# A minibinder against a bacterial glutathione peroxidase

A tryptophan sits in a surface loop of our target, offering a broad aromatic ring among phenylalanines and charged side chains. The target is a glutathione peroxidase from Alphaproteobacteria, a member of an enzyme family that reduces peroxides.

Here is the target sequence: MFTALNTSSSMSAEDLYDLSFNSIDGSQIYLSDFKDKTIVIVNTASFCGFTRQFSGLQNIWEKYKKDGLVVIGIPSNDFNQEAKTNAEVKEFCEINFDVDFVLSETSNVRGQNAHPLFKFLFNNLGPRSVPKWNFYKYIIDKHGVPVNYYSSVTGPESEKFIIAIENELYS

And here is the starting binder, 64 residues long: EEDEDLEGLGKPLPGMTKEQSIKKLKKQIKYHNREISKLESDDPDAIELTKIRNVLKRKLKKLQ

All the structures and outcomes we discuss are computed, and none has been tested by experiment.

That tryptophan is the target's W133. The binder approaches with an opening loop and two helices. Its loop lies along target F47, G49, F50, R52 and Q53, its first helix meets W133, and its second reaches R128, K132 and V153. Each step mutates the best design so far, which we call the parent sequence. Mutations are always in the binder.

## Step 1: Q28E

Binder Q28, in the first helix, rests against target W133, and we make it glutamate. The effect of Q28E on predicted target engagement is a large improvement over the parent sequence. E28 keeps the tryptophan contact and adds a hydrogen bond to target Q81. Probably the similar shape preserves packing while the carboxylate makes a better acceptor. We carry Q28E forward.

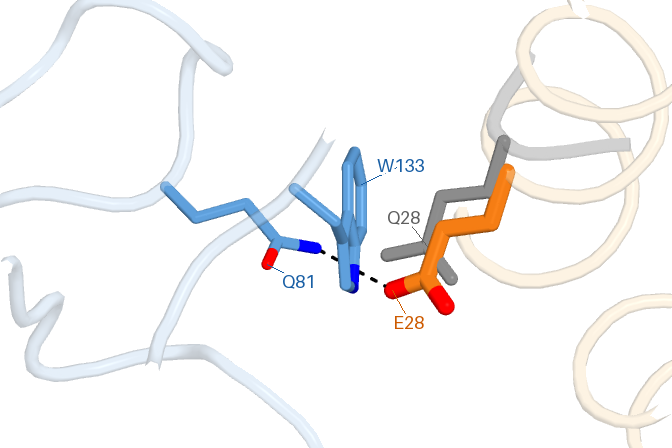
Q28E beside target Q81 and W133, with the old side chain in gray, the new one in orange and target residues in blue. Here and below, any dashes link polar atoms that lie close in one sampled model; the text goes by what most predictions agree on, which may be fewer bonds.

## Step 2: L13R

In the binder's loop, L13 leans on target F47. We can sum up L13R as a large predicted setback. Arginine still touches F47 and bonds to the backbone of target N80, but binder K24 loses its hydrogen bond to the F47 backbone. A long, charged side chain seems to disturb this greasy corner. Leucine stays.

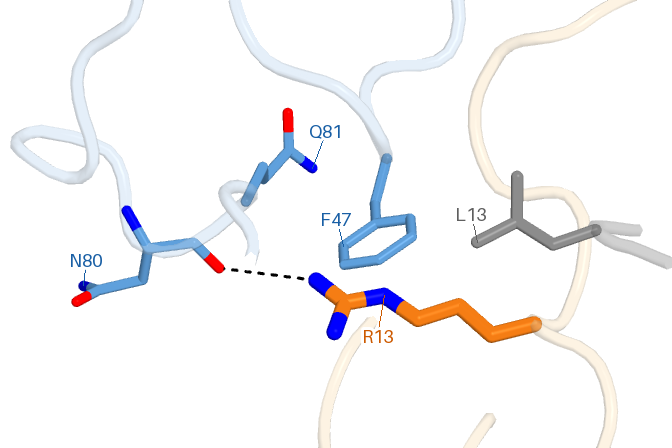
L13R with target F47, N80 and Q81.

## Step 3: H32F

Binder H32 meets target W133 from the first helix. Carrying H32F, the binder forms a predicted interaction that is stronger than the parent's. The partner is unchanged, so the likely explanation is that a nonpolar ring suits the tryptophan better than polar histidine does. F32 joins the parent sequence.

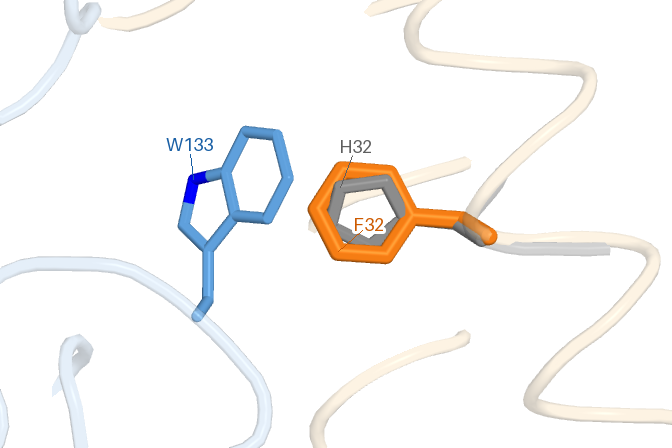
H32F next to target W133.

## Step 4: L6V

Loop residue L6 lies against target F50 and V153. With L6V, predicted engagement is sharply reduced. Valine only grazes F50, and binder D5 loses a hydrogen bond to target Q53. The shorter, branched side chain may leave the loop poorly seated in this arrangement. We keep leucine.

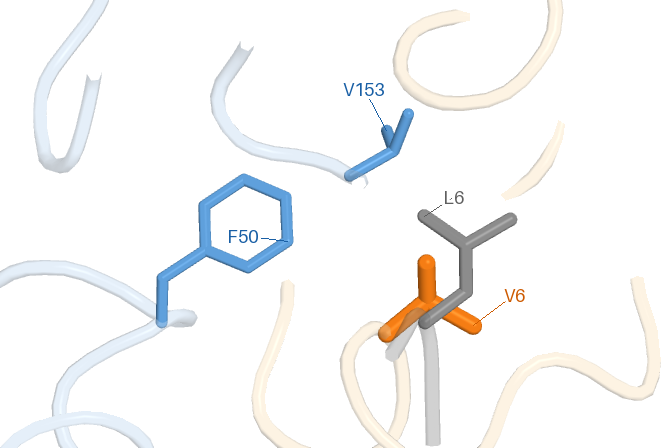
L6V near target F50 and V153.

## Step 5: Y31W

Binder Y31, in the first helix, contacts target F79 and W133 and hydrogen-bonds to the backbone of K132. The summary for Y31W is a major predicted setback. Tryptophan retains both aromatic partners but loses the hydrogen bond. Extra bulk without the hydroxyl appears to be a poor trade here, and tyrosine remains.

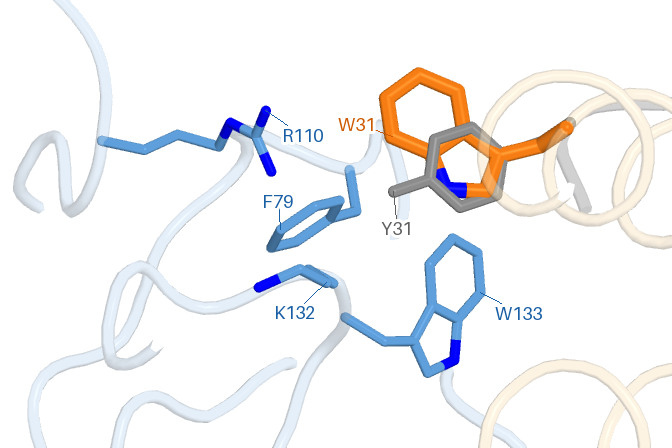
Y31W among target F79, R110, K132 and W133.

## Step 6: L6E, L9S and E28W

Binder L6 touches target F50 and V153, L9 covers G49 and F50, and E28 engages Q81 and W133. Carrying L6E, L9S and E28W, the binder is predicted to interact about as well as its parent.

The pose shifts. E6 moves against target R52, S9 finds no lasting partner, and W28 spreads over C48, Q81 and W133 while still bonding to Q81. Binder E48 gains a salt bridge to target K132 and a hydrogen bond to Y136. Gains may offset losses, but we cannot separate the mutations, and none is kept.

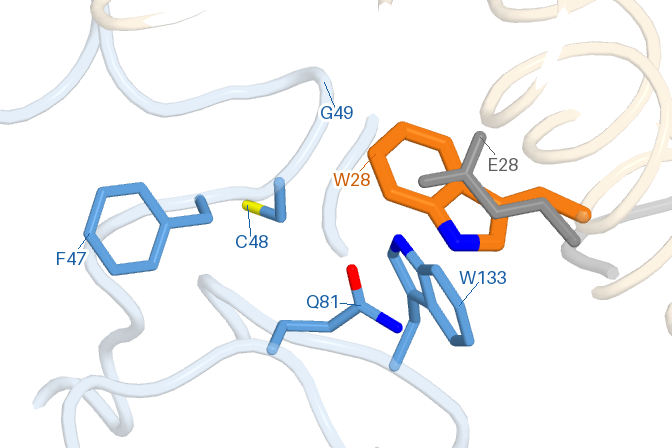
E28W with target F47, C48, G49, Q81 and W133.

## Step 7: K24Q

From the first helix, binder K24 donates a hydrogen bond to the backbone of target F47. K24Q leaves predicted engagement far below the parent's. Glutamine merely brushes F47 and Q81, and the binder's loop loses its D5 bond to target Q53 and its E7 salt bridge to R52. In this setting, the shorter side chain apparently cannot hold the backbone contact. The parent sequence stands.

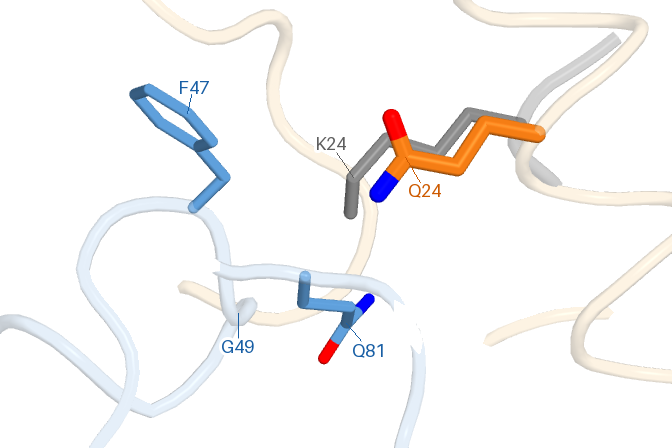
K24Q near target F47, G49 and Q81.

## Step 8: E4D, K24Q and F32L

Binder E4, in the loop, skims target V153, while K24 bonds to the F47 backbone and F32 rests on W133. Taken together, E4D, K24Q and F32L are a large predicted improvement.

D4 lightly touches V153 and S158, L32 stays on W133, and Q24 now both contacts F47 and bonds to its backbone. The loop also settles differently: binder G10 makes a backbone-to-backbone hydrogen bond with target G49, the backbones of K11 and P12 bond to R52, and L13 leaves F47.

So the mutation that hurts alone belongs to a favorable combination, perhaps because the new arrangement brings glutamine within reach. This step cannot assign individual credit. All three mutations enter the parent sequence.

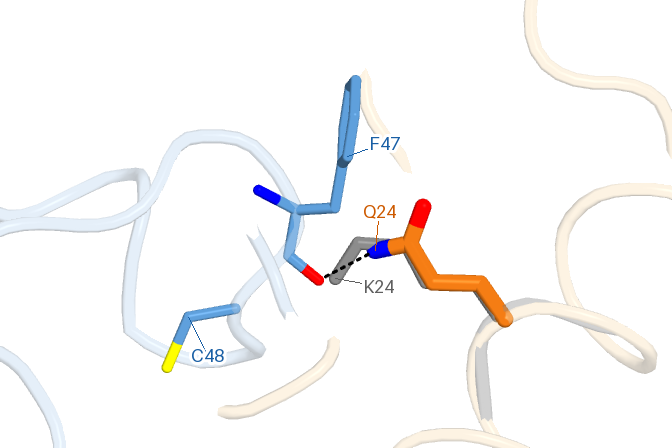
K24Q beside target F47 and C48, with the old binder superimposed on the new pose.

## Step 9: D4N

Binder D4 has only glancing contact with target V153 and S158. Carrying D4N, the binder forms a predicted interaction that matches the parent's. Asparagine still skims V153, which suggests that charge matters little at this fringe. We retain D4.

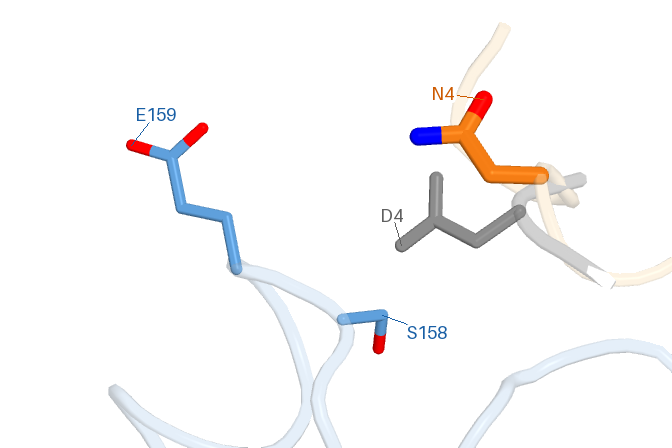
D4N near target S158 and E159.

## Step 10: D5Q

Next door, binder D5 hydrogen-bonds to target Q53 and sits against Q53 and G155. D5Q reduces predicted engagement. Glutamine touches both residues and V153 as well, but the hydrogen bond is gone. Extra contact does not seem to replace a well-placed short acceptor, and D5 stays.

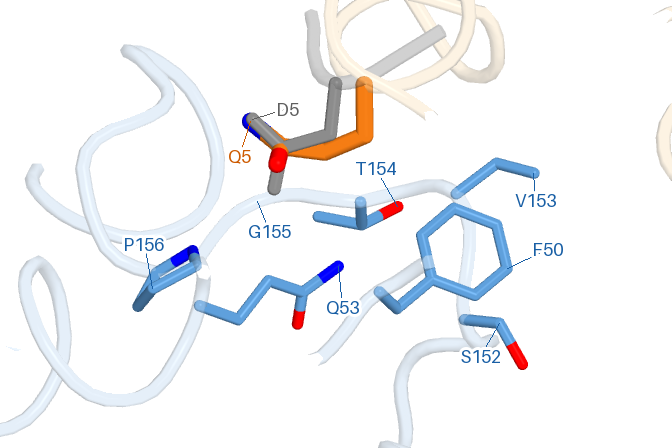
D5Q with target F50, Q53, V153 and G155 among the surrounding residues.

## Step 11: K38F

Binder K38, in the first helix, lies close to target R110, positive charge beside positive charge. In summary, K38F is predicted to be neutral. Phenylalanine removes the like-charge pairing but makes no stable contact, so the repulsion probably costs little. The mutation is set aside.

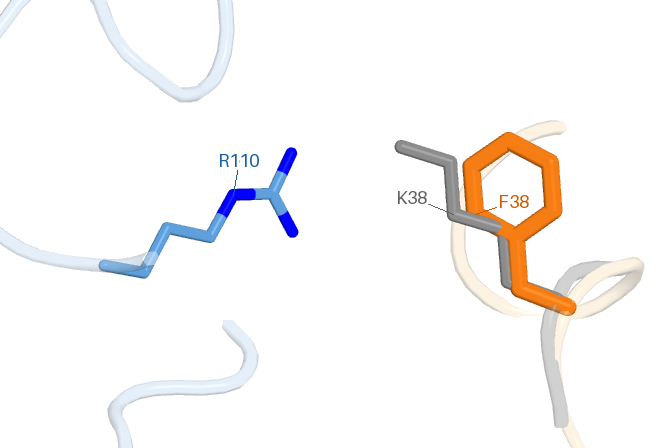
K38F and target R110.

## Step 12: K27N

On the same helix, binder K27 just reaches target N80 and Q81. With K27N, the modelled interaction is about as strong as the parent's. Asparagine bonds to the N80 backbone, while binder E28 loses its packing against Q81. These changes may cancel, and we keep K27.

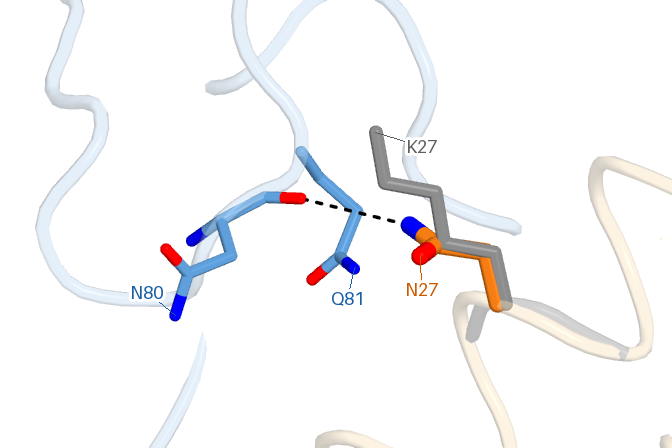
K27N beside target N80 and Q81.

## Step 13: D5H

We return to binder D5, with its bond to target Q53 and its contact with G155. Under D5H, predicted engagement falls below the parent's. Histidine gives up both partners and only grazes V153. As with glutamine, a larger side chain seems unable to reproduce aspartate's hydrogen bond. D5 remains.

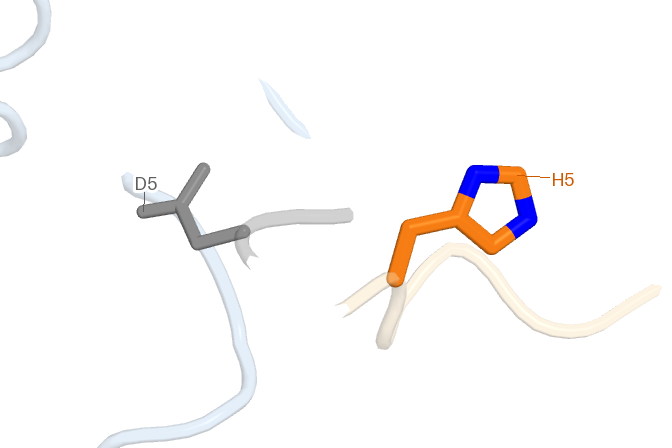
D5H, with the old binder superimposed on the new pose and no target residue near enough to draw.

## Step 14: L13T

In the rearranged loop, binder L13 nestles against target T51, F92 and F97. L13T amounts to a predicted setback. Threonine reaches only F92, and the backbone of binder K11 lets go of target R52. Alongside the arginine result, this suggests that the position prefers a sizeable nonpolar side chain in either arrangement. Leucine stays.

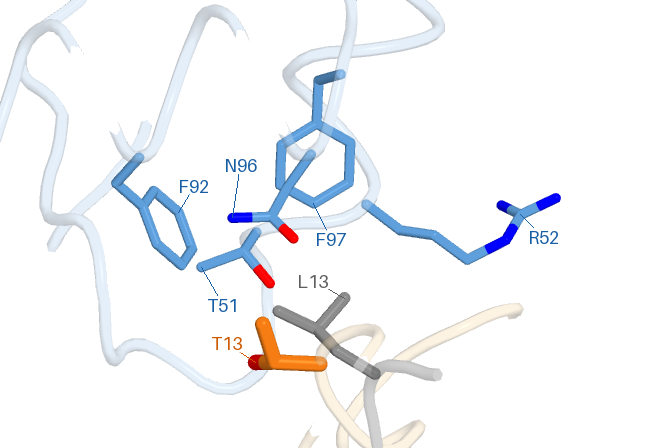
L13T among target T51, R52, F92, N96 and F97.

## Step 15: L49H

From the second helix, binder L49 presses on target W133. Carrying L49H, the binder forms a much weaker predicted interaction than the parent. Histidine contacts K132 instead, and far away, binder L13 slips from target F92 and F97 to F47. Losing nonpolar cover on the tryptophan probably unsettles the wider interface. We keep L49.

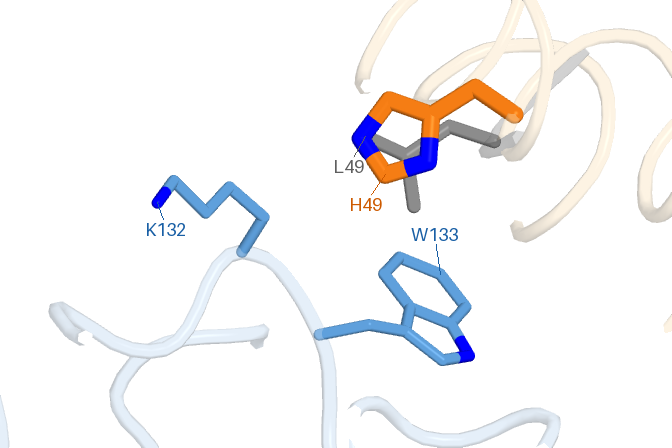
L49H with target K132 and W133.

## Step 16: P12R, Y31D and K38N

Binder P12 bonds through its backbone to target R52, Y31 now rests on N80, and K38 neighbors R110. With P12R, Y31D and K38N, predicted engagement is comparable to the parent's.

R12 preserves the backbone bond, although binder K11 loses its own. D31 bonds to target Q81 and touches W133, and N38 has no steady partner. Tyrosine thus looks replaceable in this combination, perhaps because it no longer has the K132 bond it made in step 5. None of these mutations is carried forward.

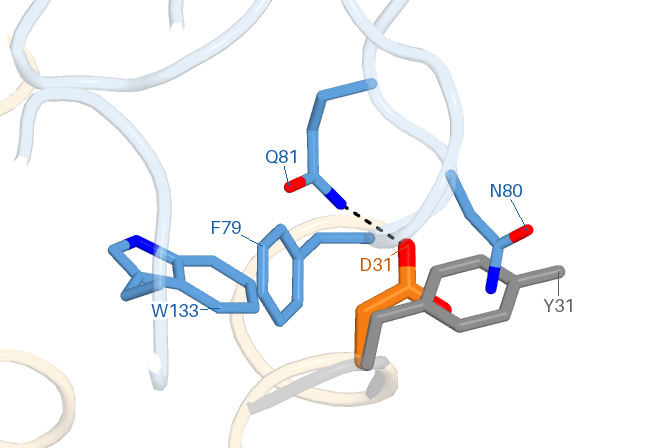
Y31D among target F79, N80, Q81 and W133.

## Step 17: K11E

Loop residue K11 also uses its backbone to bond to target R52. The summary for K11E is a neutral predicted change. The bond survives the charge reversal, as we might expect when the side chain takes no part in it, and binder L6 regains contact with target F50. K11 is retained.

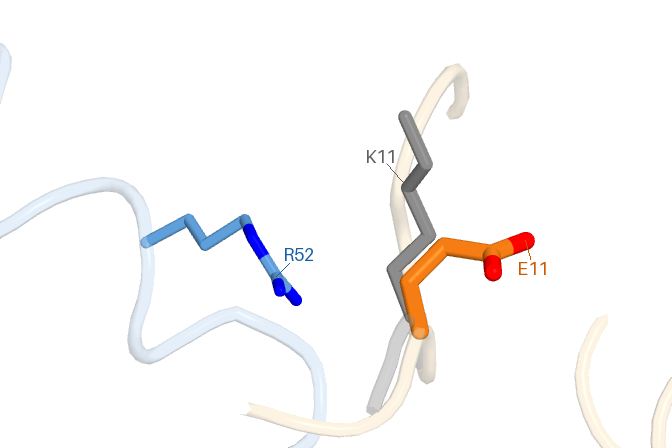
K11E beside target R52.

## Step 18: D4E

Binder D4 skims target V153 and S158, and D4E restores the original glutamate. The resulting predicted interaction matches the parent's. E4 settles against V153, and we keep D4.

This tells us that E4D is dispensable to the gain in step 8. The variant also differs from that of step 7 only by F32L, so leucine at 32 accounts for the predicted rescue when Q24 is present. The contacts do not reveal how.

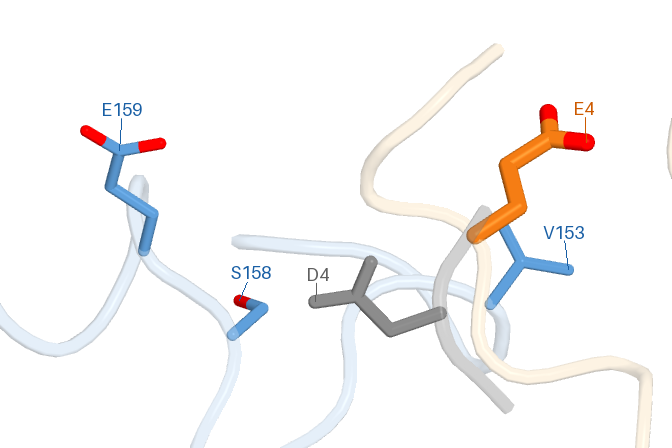
D4E near target V153, S158 and E159.

## The resulting design

The best design overall comes from step 8 and differs from the start by E4D, K24Q, Q28E and H32L. Its modelled interface is confident, and it is predicted to bind far better than the starting design.

Here is its sequence: EEDDDLEGLGKPLPGMTKEQSIKQLKKEIKYLNREISKLESDDPDAIELTKIRNVLKRKLKKLQ

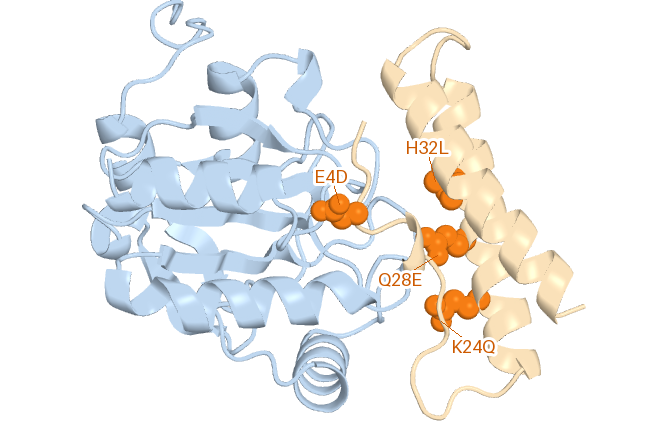
The whole final complex, with the target in pale blue, the binder in pale orange and side chains that differ from the start as orange spheres.

## What this target wants from a binder

The predictions favor nonpolar cover for target W133, supplied by leucines at binder positions 32 and 49, with histidine less suitable at either. Beside them, they favor glutamate at 28, which ends up against W133 and Q81 while bonding to the G49 backbone. Position 24 should donate a hydrogen bond to the F47 backbone, and glutamine is favored there in company with L32, but not F32.

In the binder's loop, the models prefer a short acceptor, aspartate, at 5 for target Q53, and leucine at 13 for T51, F92 and F97. The backbone of residues 10 to 12 holds target G49 and R52. Binder L9 and I52 cover target F50, while binder E35 pairs with R110 and D45 with R128 and K132, though no step tests these alone.

Binder positions 4, 11, 27 and 38 tolerate the substitutions tried. The predictions argue against larger side chains at 5, polar or charged ones at 13 and, at least in the earlier arrangement, valine at 6 or tryptophan at 31. Above all, they favor judging each side chain together with the rest of the binder, since one mutation can fare very differently in different company.